The starting design was a nanobody directed at an archaeal muconolactone isomerase domain-containing protein. All structures and binding effects described here were computed, and none was tested by experiment.

Starting nanobody: QVQLQESGGGLVQPGGSLRLSCAASGYNFVDFSMNWVRQAPGEGREWVSGISRRGSRTYYADSVKGRFTIARDNVKNTLYLLMDSLKSDDTAVYYCARGYFNKDGEAFALYWGQGTQVTVSS

Target: MDFLVLMKLSEEGVGETVEENRNILEKLIIPSIEELEKMEKKNMVRGGFFEGQRSAAFIFSVSSGEELDDILAALPISAVFGMESIPIESIGDALERDRKALESLRKA

Backbone model:
Amino acid sequence: MDFLVLMKLSEEGVGETVEENRNILEKLIIPSIEELEKMEKKNMVRGGFFEGQRSAAFIFSVSSGEELDDILAALPISAVFGMESIPIESIGDALERDRKALESLRKA
Amino acid sequence: QVQLQESGGGLVQPGGSLRLSCAASGYNFVDFSMNWVRQAPGEGREWVSGISRRGSRTYYADSVKGRFTIARDNVKNTLYLLMDSLKSDDTAVYYCARGYFNKDGEAFALYWGQGTQVTVSS
């Protein structure tokens, strides 16, 4: 199953001091990117961070929404990034669905 | 800004039950994992339980497994902790927290509520 995951740095994740921002980067952001890189090497995720801003879009290939939820909860970045997940239907499945819908409308 | 308000604490006998609630506002609750943390008098904070964004995964400290149940209502933006079989060792202030907690006990809980007192005494 494929999911679009949108990640957005929360306002609360911007530190007020150099030390706070260093800790967020060192303890939360970098370890999470390292884990995402491992998953990318296994073809479990693709996407990236938006240039010039702290937001990201990823497509995760997982067995279920529950597996995705577990993976996202285990990322330290989840403390400072809000995460929205959206299930993706393939183009082929969308086409098949709409062809069947058209057929039903023609019988009406 | 993030606001977390706990309620439901009180005085209870050993073996009793309580249900804690946490009202969340000022952020998109459904986008974040949530946790319960407790602090006994003179002690450090102890992570108690966590729940994933959609509630499909729940996590418990060994000290509370089988006795406590974490839940969330993403329509009402509310986090719950159902506590059964309470022991005197469970006496603490319980905090609703948004953050990350690893299995080694390190925590980046960026936001805490004001807490609710749970007292278990005979």

Numbering runs sequentially along each chain, and residues belong to the nanobody unless marked as the target's. In CDR1, D31 and F32 lay against the target strand spanning F81 to M83. CDR2 gathered around the target's acidic helical residues E66, D69 and D70. In CDR3, R98 paired with target E12, while Y100, F108 and Y111 supplied aromatic packing. This design was the first reference, the best so far against which a trial was judged.

With R57K+Y100N, binding was expected to decrease relative to the reference. R57 had formed a salt bridge with target D70, and Y100 had rested on target L75 and P76. The variant could not be placed reliably, but small, polar asparagine seemed a poor substitute for a ring on that nonpolar patch.

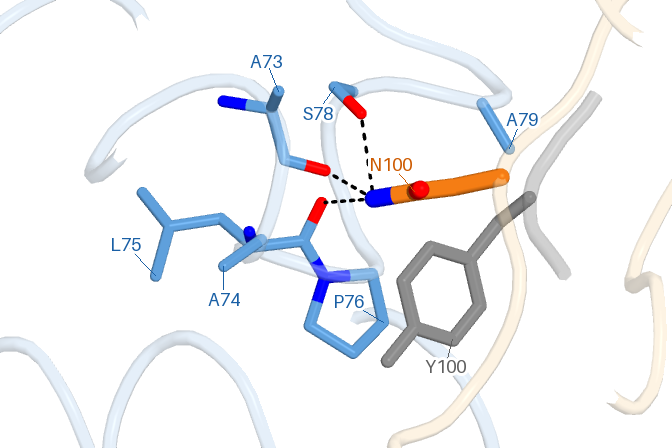
Y100N near target L75 and P76, with the old side chain gray, the new one orange and target residues blue. Dashes in these pictures mark polar contacts in a single prediction; the discussion ignores those that don't recur across predictions.

Per the model, F32I+S56E probably impaired recognition of the target. F32 had packed against target F81 and G82, and S56 had hydrogen-bonded to target D69. The new contacts were uncertain, though glutamate may have been repelled by the acidic helix.

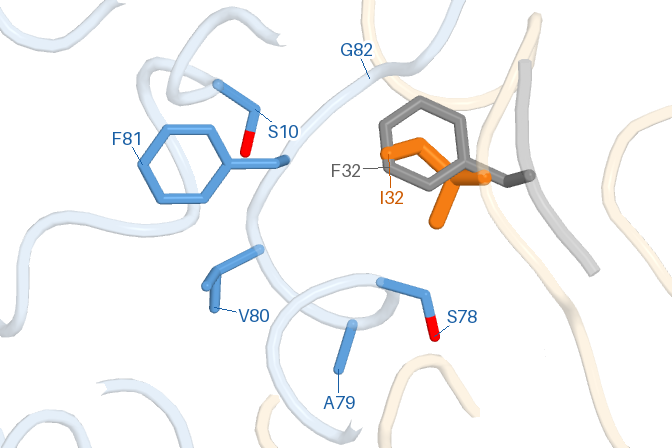
F32I beside target F81 and G82.

For F32T+R54N, the predicted result was a large loss of binding, with no dependable pose. The edits removed the ring lying on the target strand and an arginine that had bonded to the backbone of target G65. Either could have been responsible.

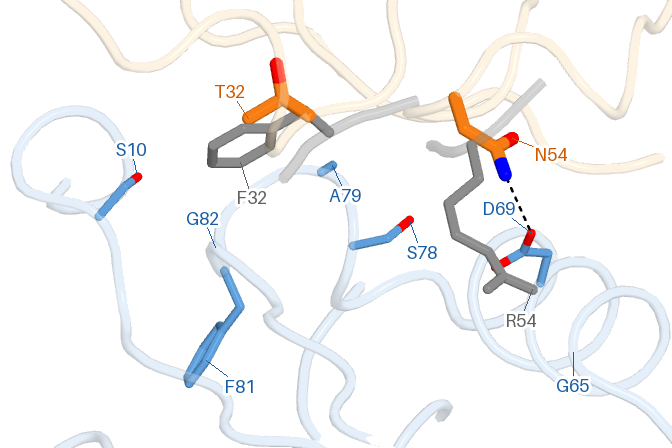
F32T+R54N with target G65, D69, F81 and G82.

Once S33P+R57S was introduced, binding was expected to increase greatly. S33 had only grazed target A73, whereas P33 nestled against target A73 and S78. S57 replaced the salt bridge to target D70 with a hydrogen bond. Elsewhere, F32 reached target A79, and R53 and R54 added contacts with target D69, although Y100 left target L75. Proline may have stiffened CDR1 while the shorter serine let CDR2 settle, but their contributions could not be separated. This variant became the reference.

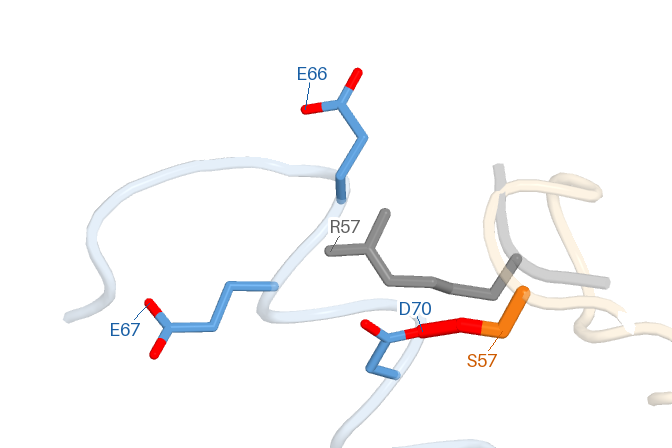
R57S beside target E66 and D70.

According to the model, D31M+Y100E probably impaired recognition severely, and its placement was unresolved. D31 had shared a backbone hydrogen bond with target M83, and Y100 had covered target L28 and P76. Burying a charge against those nonpolar residues would plausibly be costly.

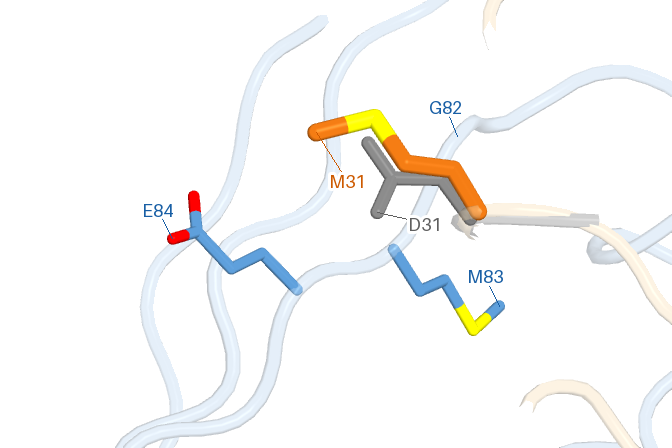
D31M alongside target G82, M83 and E84.

The trial of D31L+S56K returned a large loss in predicted binding. L31 kept the backbone bond to target M83, but K56 hardly reached target D69, to which serine had hydrogen-bonded. S52, R53 and R54 also lost hydrogen bonds to that aspartate, suggesting that close fit mattered more here than an extra positive charge.

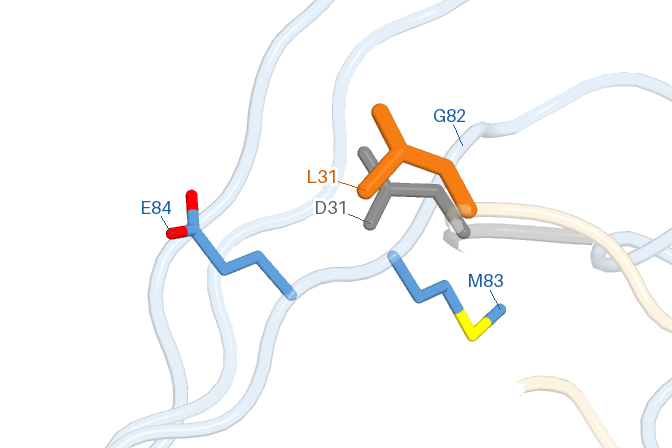
D31L alongside target G82, M83 and E84.

With D31S+L110A, binding was expected to increase. S31 retained the packing against target G82 and the backbone bond to target M83, while position 110 made no lasting target contact before or after. The contacts did not explain the gain, though removing a negative charge near target E84 may have helped. Both edits joined S33P+R57S in the reference.

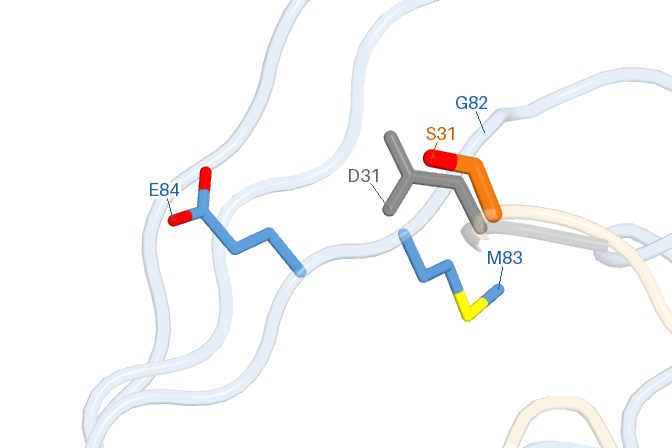
D31S alongside target G82, M83 and E84.

Per the model, R98S+G99T probably weakened recognition greatly. G99 had merely brushed target A79, but R98 had made a salt bridge to target E12 and hydrogen bonds to target S10 and A79. No trustworthy pose emerged, and serine was presumably too short to span those partners.

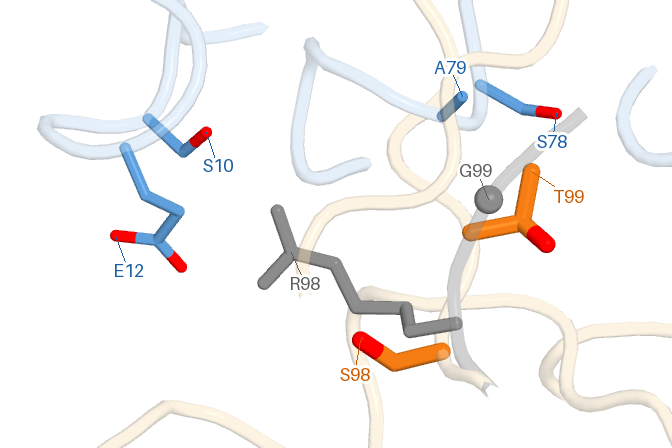
R98S+G99T laid onto the earlier design's pose, near target S10, E12 and A79.

Binding computed for F32Y+S52N showed a large loss, with no settled arrangement. F32 had fitted among target S10, A79, F81 and G82, and S52 had hydrogen-bonded to target D69. Both replacements were chemically conservative but larger, so either might have crowded a snug site.

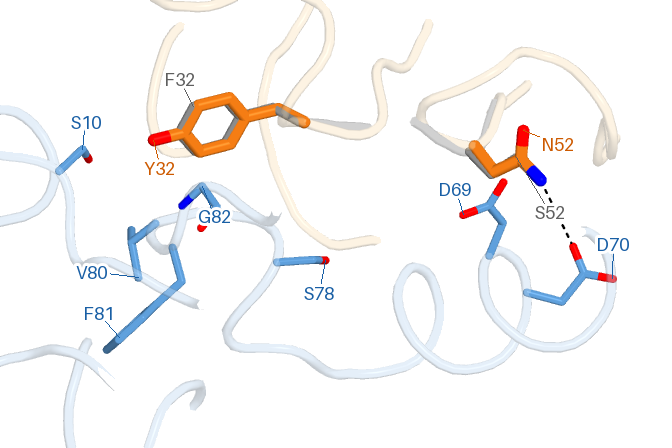
F32Y+S52N with target S10, D69, F81 and G82.

Once S31L+G55D was introduced, binding was expected to fall sharply. S31 had lain along the target strand, and G55 had skimmed target D69. The new geometry was uncertain, but aspartate could have brought like charges together or strained a turn that needed glycine's flexibility.

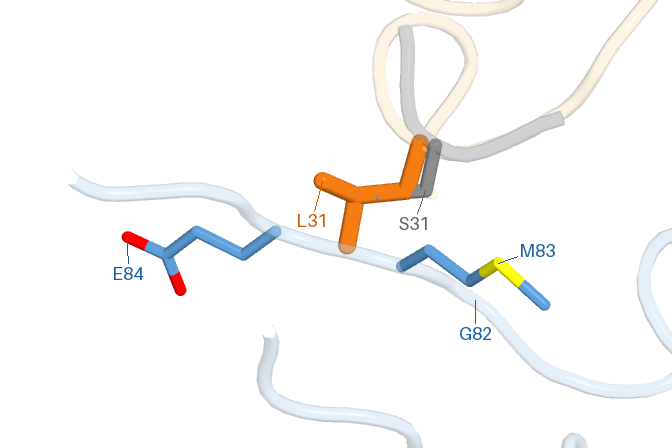
S31L alongside target G82, M83 and E84.

In the model, Y27E+Y100W probably impaired recognition severely. E27 lost tyrosine's glancing contact with target E12, and W100 kept target P76 but lost target L28. V2 and R98 also stopped packing against target E12, as did F32 against target A79. Charge repulsion or the bulkier ring may have shifted this side of the interface.

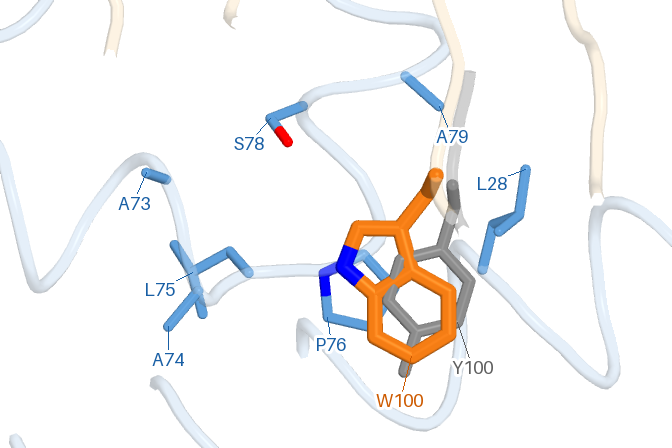
Y100W near target L28 and P76.

For Y59D+Y100V, the prediction was a large loss of binding, and the complex was poorly defined. Y59 had hydrogen-bonded to target D70, which aspartate would tend to repel. Valine, although nonpolar, probably lacked the reach of Y100 across target L28 and P76.

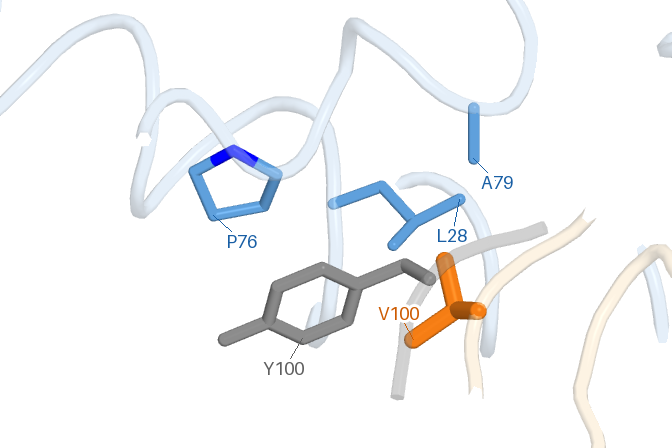
Y100V near target L28, P76 and A79.

With F32P+Y111L, binding was expected to drop steeply. The edits removed the ring beside target F81 and the tyrosine that had packed against target E12 and bonded to its backbone. No reliable structure showed what replaced them, though consecutive prolines might also have distorted CDR1.

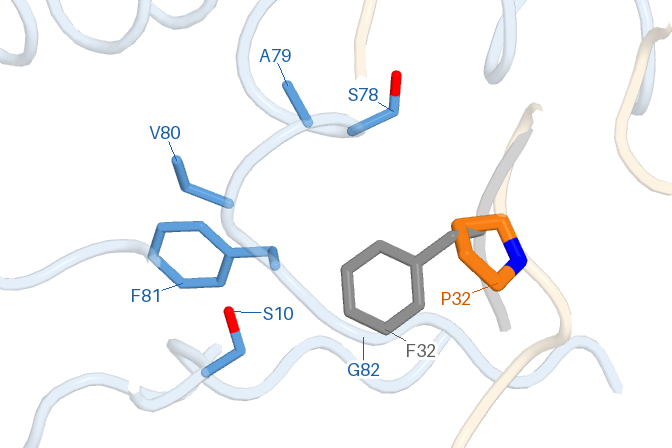
F32P among target S10, A79, F81 and G82.

Per the model, F32Y+R98Y probably damaged recognition badly, leaving the binding mode unclear. Y98 could not reproduce arginine's salt bridge to target E12, and Y32 added a hydroxyl to the ring that had lain on the target strand. F32Y was never tried alone, so its share remained unknown.

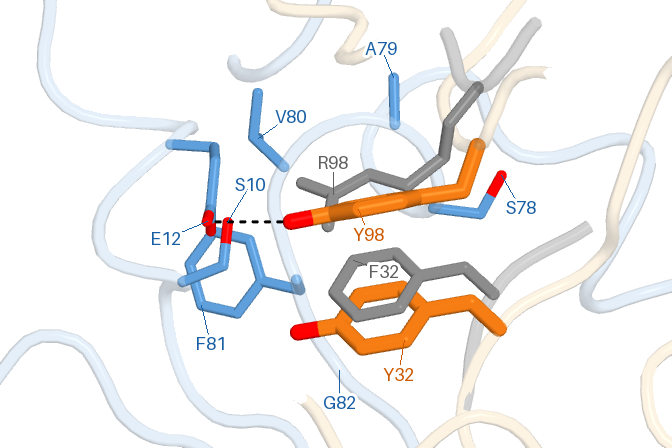
F32Y+R98Y with target S10, E12, A79 and F81.

The trial of R53P+F108H gave a large loss in computed binding. R53 had linked helix to strand through a salt bridge with target D69 and hydrogen bonds to target M83 and S85, whereas P53 only brushed target D69 and A73. H108 also lost phenylalanine's packing against target K27 and L28, so both sites may have contributed.

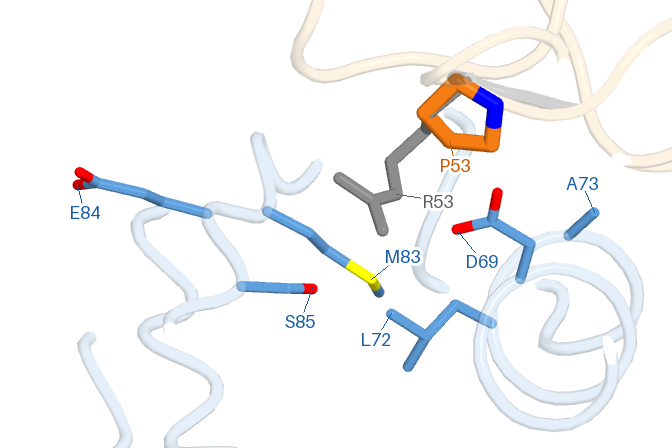
R53P near target D69, A73, M83 and S85.

Once Y27R+P33E was introduced, binding was expected to decrease greatly. R27 found no stable partner. E33 bonded to the backbone of target A73 but gave up target S78. Although R54 gained a salt bridge to target D69, R53 lost its own, and F32 left target A79. The new polar contacts apparently did not repay the disturbed fit.

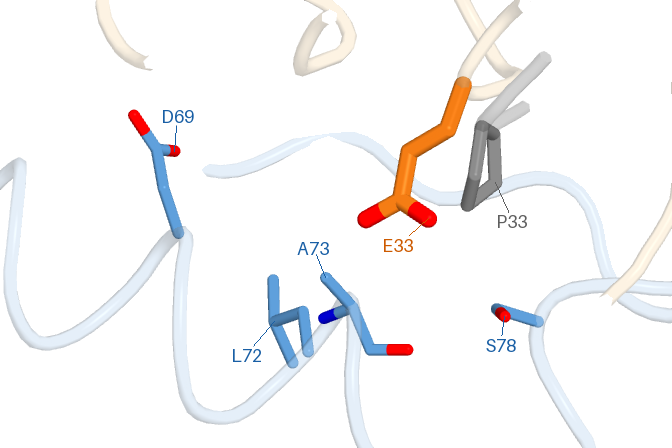
P33E near target D69, A73 and S78.

According to the model, R53N+Y59F probably impaired recognition. N53 made a backbone hydrogen bond with target D69 but lacked the salt bridge and the links to the target strand. F59, without a hydroxyl, lost the bond to target D70 and also left target A73. Added contacts from G55 and S56 to target D69 seemed insufficient compensation.

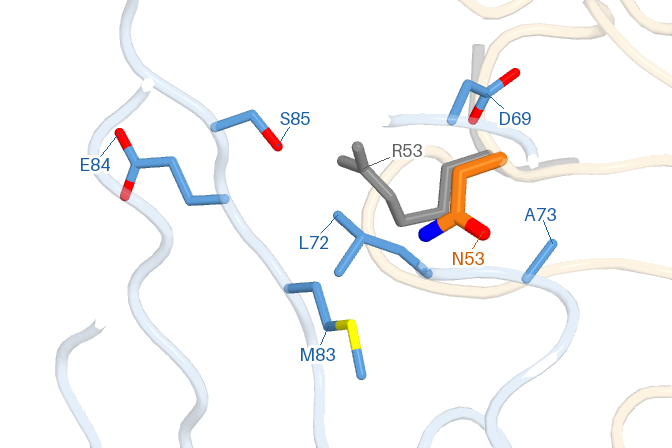
R53N near target D69, M83 and S85.

The best design overall carried D31S+S33P+R57S+L110A. It was predicted to bind far better than the start, with a confidently modelled interface.

Final nanobody: QVQLQESGGGLVQPGGSLRLSCAASGYNFVSFPMNWVRQAPGEGREWVSGISRRGSSTYYADSVKGRFTIARDNVKNTLYLLMDSLKSDDTAVYYCARGYFNKDGEAFAAYWGQGTQVTVSS

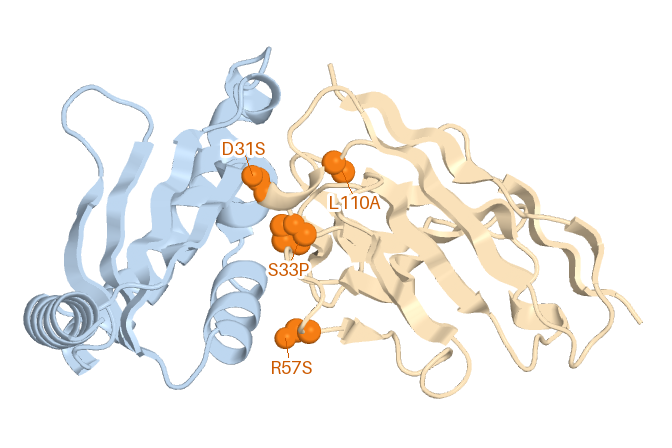
The final complex, with the target pale blue, the nanobody pale orange and side chains that differ from the start as orange spheres.

Because edits came in pairs, preferences at single positions remained inferences. Along the target strand, the predictions favored a small, neutral residue at 31, phenylalanine at 32 and proline at 33. Around target D69 and D70, they favored compact hydrogen-bonding serines at 52, 56 and 57, together with tyrosine at 59. Long, positive arginines at 53 and 98 suited target D69 and E12, and the rings of Y100, F108 and Y111 completed the packing. The predictions disfavored new negative charges near the target's acidic residues, extra bulk in the tight CDR2 turn, and replacement of those two arginines or the contacting aromatic rings, even with similar rings.